Engineer: The target is an RNA methyltransferase, with this sequence: MRKLKTIEMHRLSVDEFKSASKMPLIVVLDNVRSLYNVGSVFRSADAFRVEAVWLCGVTGCPPNAEIQKTALGGEDSVDWRYFKDTEDAVRELHDKGYFVWSVEQVEGSTKLQDLNVGDGTACAVILGNEVKGVQQSVVDMSDGCIEIPQFGTKHSLNVSVTAGIVVWEFAKQLVIGKK

The starting design is a 70-residue minibinder: QETPVARAIKAAYLKANPAEQAEALRLVREKDRLLRKHGGKASRMPPADYKRFVETLKKIHRMIMLQAAR

Here is the predicted structure of the unmutated complex.
Amino acid sequence: MRKLKTIEMHRLSVDEFKSASKMPLIVVLDNVRSLYNVGSVFRSADAFRVEAVWLCGVTGCPPNAEIQKTALGGEDSVDWRYFKDTEDAVRELHDKGYFVWSVEQVEGSTKLQDLNVGDGTACAVILGNEVKGVQQSVVDMSDGCIEIPQFGTKHSLNVSVTAGIVVWEFAKQLVIGKK
Amino acid sequence: QETPVARAIKAAYLKANPAEQAEALRLVREKDRLLRKHGGKASRMPPADYKRFVETLKKIHRMIMLQAAR
Repeated sequence: MRKLKTIEMHRLSVDEFKSASKMPLIVVLDNVRSLYNVGSVFRSADAFRVEAVWLCGVTGCPPNAEIQKTALGGEDSVDWRYFKDTEDAVRELHDKGYFVWSVEQVEGSTKLQDLNVGDGTACAVILGNEVKGVQQSVVDMSDGCIEIPQFGTKHSLNVSVTAGIVVWEFAKQLVIGKK
Repeated sequence: QETPVARAIKAAYLKANPAEQAEALRLVREKDRLLRKHGGKASRMPPADYKRFVETLKKIHRMIMLQAAR
């Protein structure tokens, strides 16, 4: 096995990204406080050509130097919008006919390994505040909740790590692993 | 133009048995009733109707996931 050189990896320009087809997934950040986490989410969203990142409430927006440090330009390729209230973002997603998932540990959640995204679906995944998680009002408005099983000493994962795991699973089902 | 939800319901319906098909039709009719009542927009629904709409979508979503697993 040989490691690929950077020139061999065939990455899109920003303009090519803008014209490329997107995975029908919107990542929603519900009051995410850390600008480093926001930037890291943009990097994951860029890697898998996520349709958009929606930034809600206290979540910081581009342009921002701290976002840029972890996004590394992903904030220039991936479309984004701001909503003052996350509830309004959810209502707009329902108007678009998207299935809305909150990523949260709740009773009756779907474990990520049991997720089956049906053919022809478009989805949104909502990630929450580093301390409080996704607002209960947003969980109540969601069509379902996704839980990542954890077997270690901690109660939660970092929000940007959670985003990467979840975005990969949707990419696997919607783009990469379609039968 | 067909929405993503409508497309997903159709795919699940085609895989479903007759009892599941009957339930799917009931859920779709309730979803459509609430939308028609409010100009075709979930964002226009008052809180009580929006809650019923989301409860209906949760059931539709579980049905879609069940059929997709087959």

Where do they meet?

Analyst: All structures and binding outcomes here are computed predictions, not measurements. The target offers a hydrophobic strand surface at Phe99 and Trp101, helical residues Arg91, His94, Asp95 and Met141, and loop residues including Gly97 and Asp143. The binder's third helix lies across this site, its first helix meets Gly97 and Phe99, and a loop reaches Asp95.

Engineer: Take the start as the current lead. What happens when the binder carries Lys58→Gly?

Analyst: Predicted binding deteriorates, so lysine stays. In the third helix, Lys58 rests against the target's Asp143, which glycine hardly reaches. The edit removes a positive charge beside an acid and may also loosen the helix.

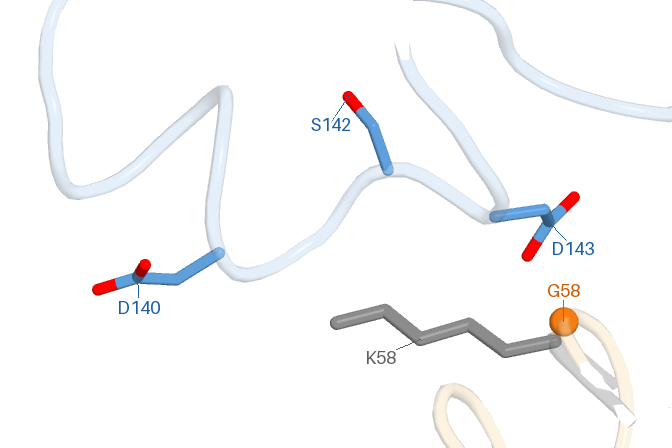
Lys58→Gly, with the old residue in gray, the new in orange, and target residues Asp140, Ser142 and Asp143 in blue. Only one of the repeated predictions is pictured each time, with dashes for its possible hydrogen bonds; the description keeps to bonds found in a majority of the models.

Engineer: Does Pro4→Leu retain, exceed or fall short of the current lead's binding?

Analyst: It falls far short in the prediction. Pro4, in the first helix, touches the target's Gly97 and Ala122, while the leucine variant has no reliable placement. Proline's compact, rigid ring may suit this close approach, and it stays.

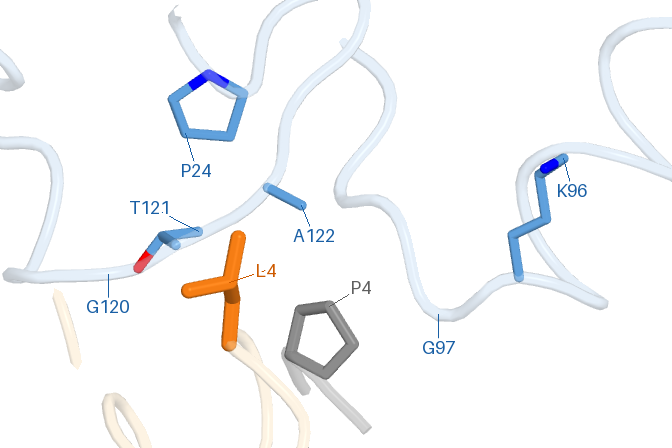
Pro4→Leu near the target's Gly97, Thr121 and Ala122.

Engineer: Would skipping Ile64→Val mean missing a better binder?

Analyst: Yes, it is predicted to bind better and becomes the current lead. Both side chains meet the target's Phe99 from the third helix, but binder Pro4 now reaches target Tyr98, and binder Ala8 reaches Phe99. Losing a methyl group may let the first helix settle closer.

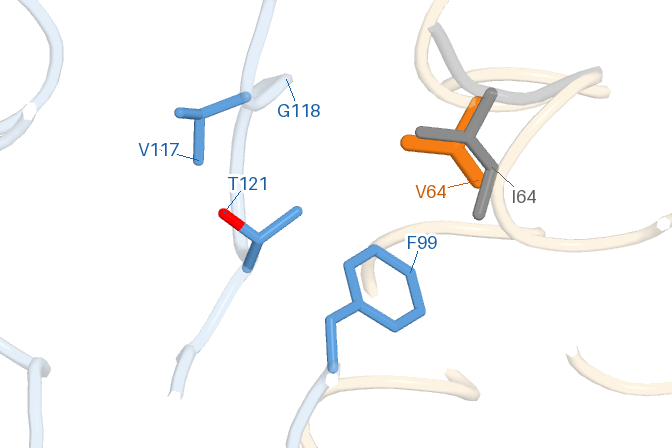
Ile64→Val near the target's Phe99, Val117, Gly118 and Thr121.

Engineer: Does the Ala42→Trp variant bind less well than the current lead?

Analyst: Yes, far less well, as modelled, so alanine stays. In the binder's loop, Ala42 sits against the target's His94 and hydrogen-bonds through its backbone to Asp95. No convincing complex emerges with tryptophan, whose bulk probably cannot fit there.

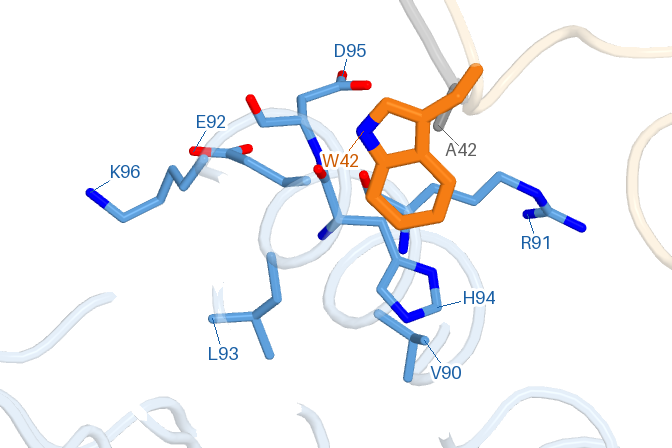
Ala42→Trp, overlaid on the earlier design's pose, near the target's Arg91, His94 and Asp95.

Engineer: What would you expect from Ala8→Ser, Ala42→Gly and Lys58→Glu together?

Analyst: Expect much weaker binding, so none is kept. The original residues touch the target's Phe99, His94 and Asp143 respectively, and the variant cannot be placed with confidence. Serine adds polarity beside an aromatic ring, glycine adds loop flexibility, and glutamate puts like charges together. Any of these could hurt.

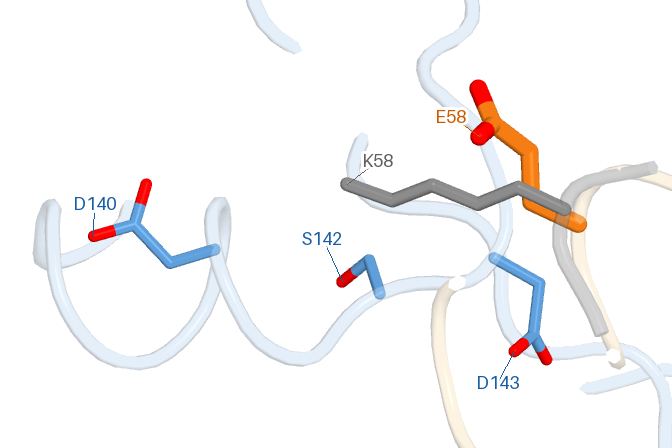
Lys58→Glu, overlaid on the earlier design's pose, near the target's Asp140, Ser142 and Asp143.

Engineer: What happens to binding with His61→Asp and Ala68→Tyr?

Analyst: It is predicted to deteriorate sharply, and both are dropped. On the third helix, His61 contacts the target's Phe99 and Asp143, while Ala68 only grazes Asn116 and Gly118. The variant has no dependable pose. Repulsion from Asp143 is plausible, but tyrosine's size could also matter.

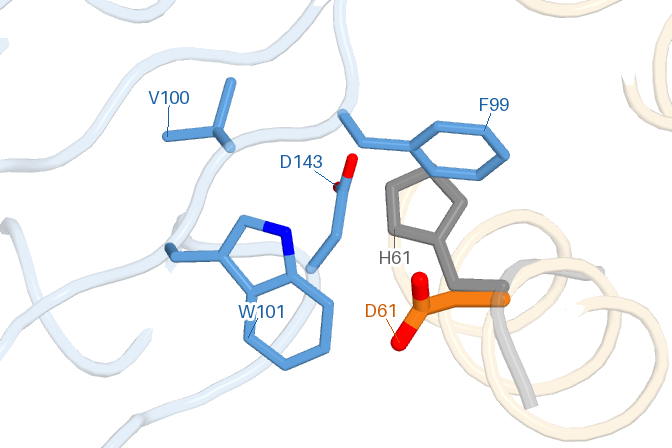
His61→Asp near the target's Phe99, Trp101 and Asp143.

Engineer: Does combining Val5→Leu, Ser43→Thr and Val64→Ile match, exceed or fall short of the current lead?

Analyst: It exceeds it in predicted binding, and all three carry forward. Leu5 keeps valine's backbone hydrogen bond to the target's Gly97 and its packing against Gly97 and Phe99. In the loop, Thr43 keeps one hydrogen bond to target Asp95 but loses the backbone one. Ile64 still meets Phe99.

Elsewhere, binder Ala8 gains target Thr121, and binder Lys58 hydrogen-bonds to the backbone of Asp140, while binder Pro4 and Leu57 lose Gly97 and Asp143 respectively. This trial alone cannot credit any one edit.

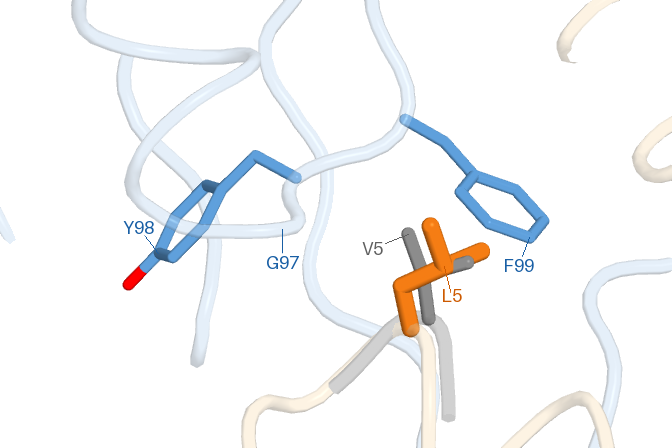
Val5→Leu near the target's Gly97, Tyr98 and Phe99.

Engineer: Would passing over Leu5→Ala, Ile64→Leu and Ala69→Leu, as a set, mean missing a better binder?

Analyst: No, drop them; computed binding declines steeply. Leu5 and Ile64 both lean on the target's Phe99, while Ala69, at the third helix's end, scarcely reaches Asn116. The variant finds no clear position. Poorer coverage of Phe99 may be responsible, though the edits cannot be separated.

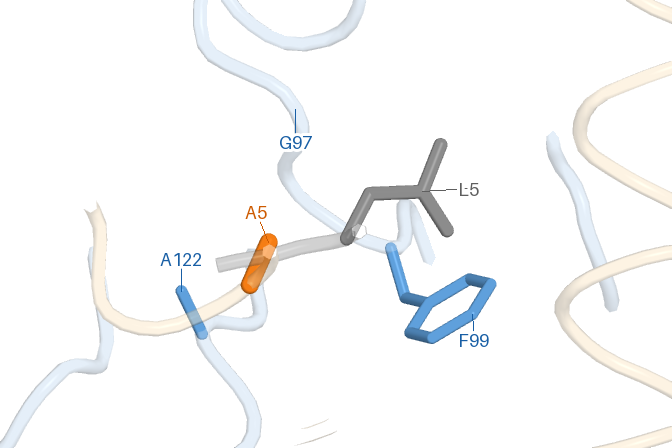
Leu5→Ala near the target's Gly97, Phe99 and Ala122.

Engineer: Does a variant with Thr43→Ser and His61→Leu bind less well than the current lead?

Analyst: No, it is predicted to bind better and becomes the current lead. Ser43 restores the backbone hydrogen bond to the target's Asp95. Leu61 keeps histidine's contacts with target Phe99 and Asp143 and adds Trp101, plausibly suiting that aromatic surface. Binder Lys41, Leu57 and Ile60 pick up Asp95, Asp143 and Phe99 respectively, while Pro4 loses Tyr98 and Lys58 loses its bond to Asp140. Either edit, or both, could supply the gain.

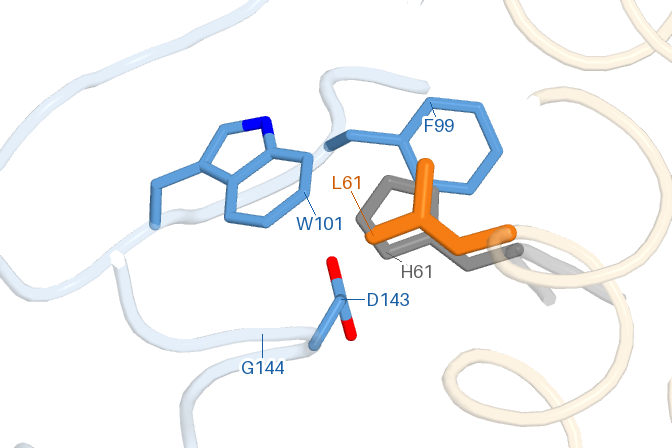
His61→Leu near the target's Phe99, Trp101, Asp143 and Gly144.

Engineer: What would you expect if Met65→Phe were applied?

Analyst: Expect far weaker binding, so methionine stays. From the third helix, Met65 touches the target's Trp101 and Asn116. Phenylalanine keeps Asn116 and reaches Thr110, Asp114 and Leu115, but leaves Trp101. Those new neighbours apparently cannot replace a flexible side chain fitted against tryptophan.

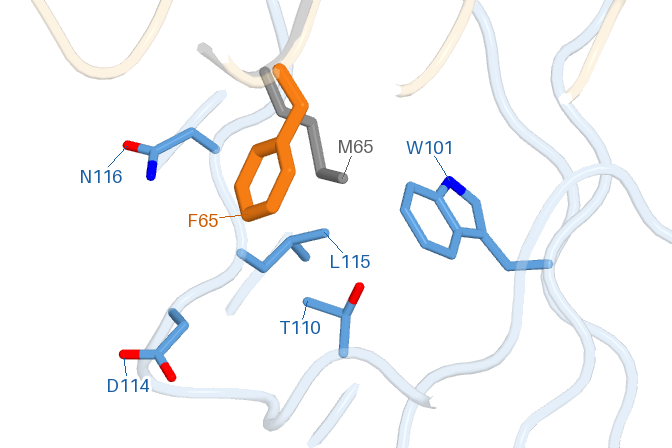
Met65→Phe near the target's Trp101, Thr110, Asp114, Leu115 and Asn116.

Engineer: What happens when the binder carries Ala8→Met?

Analyst: Modelled binding deteriorates greatly, and alanine remains. In the current lead, Ala8 only brushes the target's Phe99 and Thr121, whereas methionine packs against both. The contacts don't explain the loss, though crowding beside the first helix is possible.

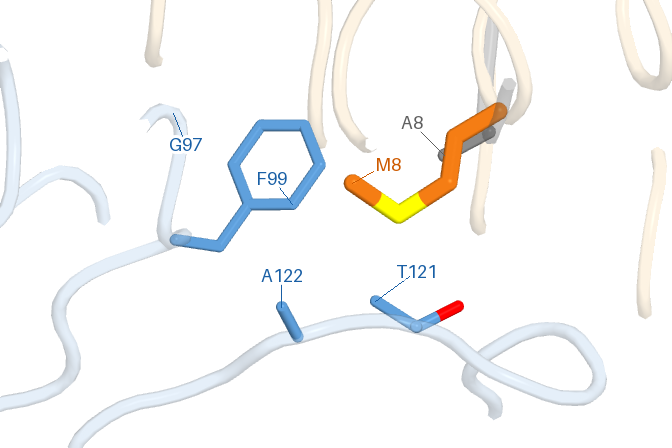
Ala8→Met near the target's Gly97, Phe99, Thr121 and Ala122.

Engineer: In this background, does Ile64→Val retain, exceed or fall short of the current lead's binding?

Analyst: It exceeds it in the prediction and is carried forward. Valine preserves the contact with the target's Phe99, and binder Ala11 now meets target Asp119. Again the smaller residue brings new first-helix contact, suggesting a closer fit.

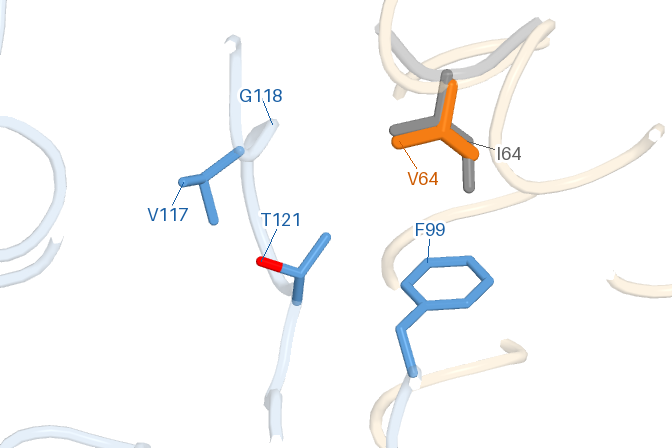
Ile64→Val beside the target's Phe99, Val117, Gly118 and Thr121.

Engineer: Would leaving out the pair Met45→Thr and Val54→Thr mean missing a better binder?

Analyst: No, leave it out; predicted binding falls heavily, with no trustworthy pose. Val54, in the third helix, rests on the target's Met141, where threonine would put a hydroxyl against a nonpolar side chain. Met45 has no consistent target contact but might support the binder's loop, so either edit could be responsible.

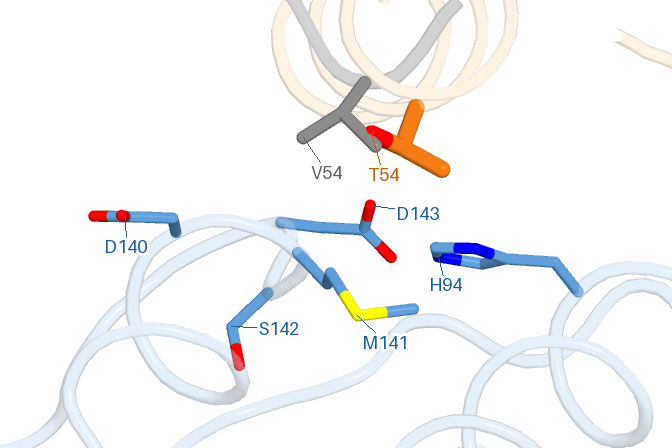
Val54→Thr, overlaid on the earlier design's pose, near the target's His94, Met141 and Asp143.

Engineer: Does the Ala11→Leu variant bind less well than the current lead?

Analyst: No, about as well, as modelled, and the current lead stands. Either residue touches the target's Asp119 from the first helix. Extra hydrocarbon probably has little to offer that charged loop residue.

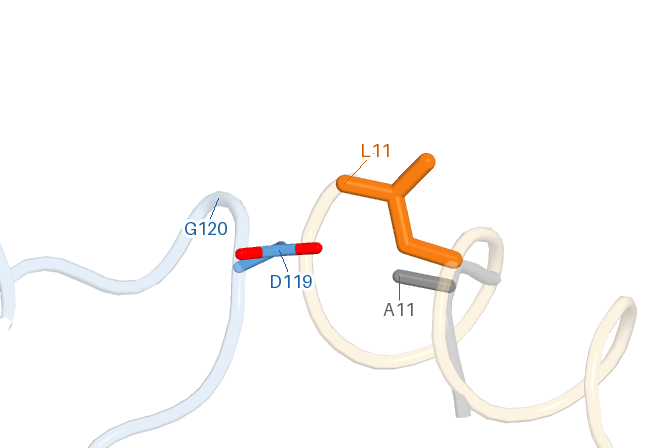
Ala11→Leu near the target's Asp119 and Gly120.

Engineer: What would you expect from Leu57→His with Val64→Tyr?

Analyst: Expect much weaker binding; neither is kept. On the third helix, Leu57 lies against the target's His94 and Asp143, and Val64 against Phe99. The variant's placement is uncertain. Both edits replace aliphatic side chains with more polar rings, and either might disrupt the fit.

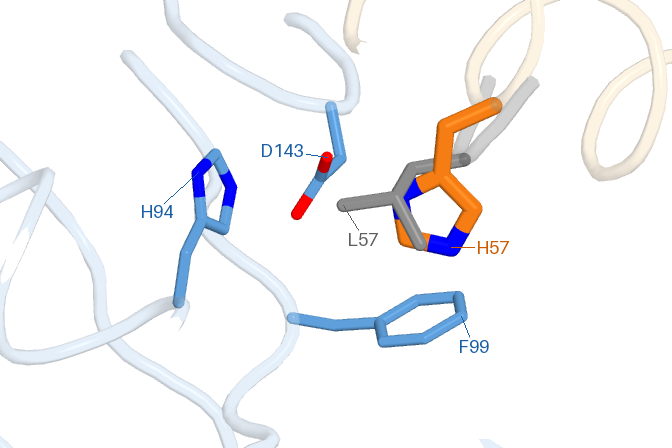
Leu57→His near the target's His94, Phe99 and Asp143.

Engineer: Which design ranks best overall?

Analyst: The one differing from the start by Val5→Leu, His61→Leu and Ile64→Val. It is predicted to bind far better than the start, with a confidently modelled interface. Its sequence is: QETPLARAIKAAYLKANPAEQAEALRLVREKDRLLRKHGGKASRMPPADYKRFVETLKKILRMVMLQAAR

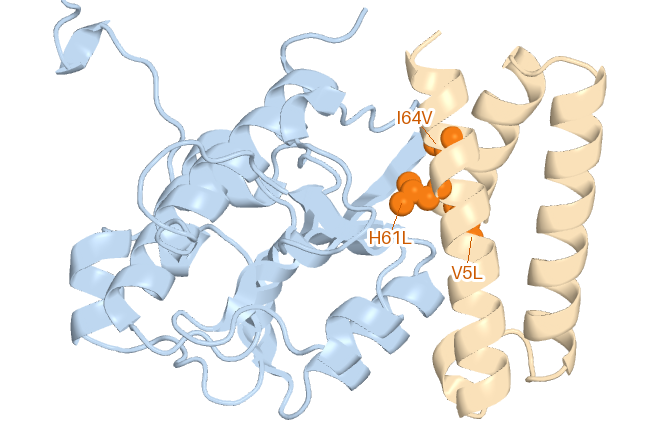
The whole final complex, with the target pale blue, the binder pale orange, and the changed side chains Leu5, Leu61 and Val64 as orange spheres.

Engineer: So what does this target want from a binder?

Analyst: The predictions favor moderately sized hydrophobic side chains over the target's Phe99 and Trp101. Binder Leu5, Ile60, Leu61 and Val64 cover Phe99, while Leu61 and Met65 meet Trp101. Single edits support valine over isoleucine at 64 and methionine over phenylalanine at 65; the two leucines have support only in combinations.

Around that patch, the favored design keeps binder Pro4, Ala8 and Ala42 compact, with Ala42 and Ser43 hydrogen-bonding to target Asp95. Binder Tyr50, Phe53 and Leu57 surround target His94, though the first two are never varied. Binder Val54 covers target Met141, and Lys58 sets a positive charge beside target Asp143. Position 11 accepts alanine or leucine.

The predictions disfavor leucine at binder position 4, bulk at 8 or 42, and glycine at 58. Less certainly, because those edits come in groups, they argue against acids facing target Asp143 and polar replacements at binder positions 54, 57 and 64.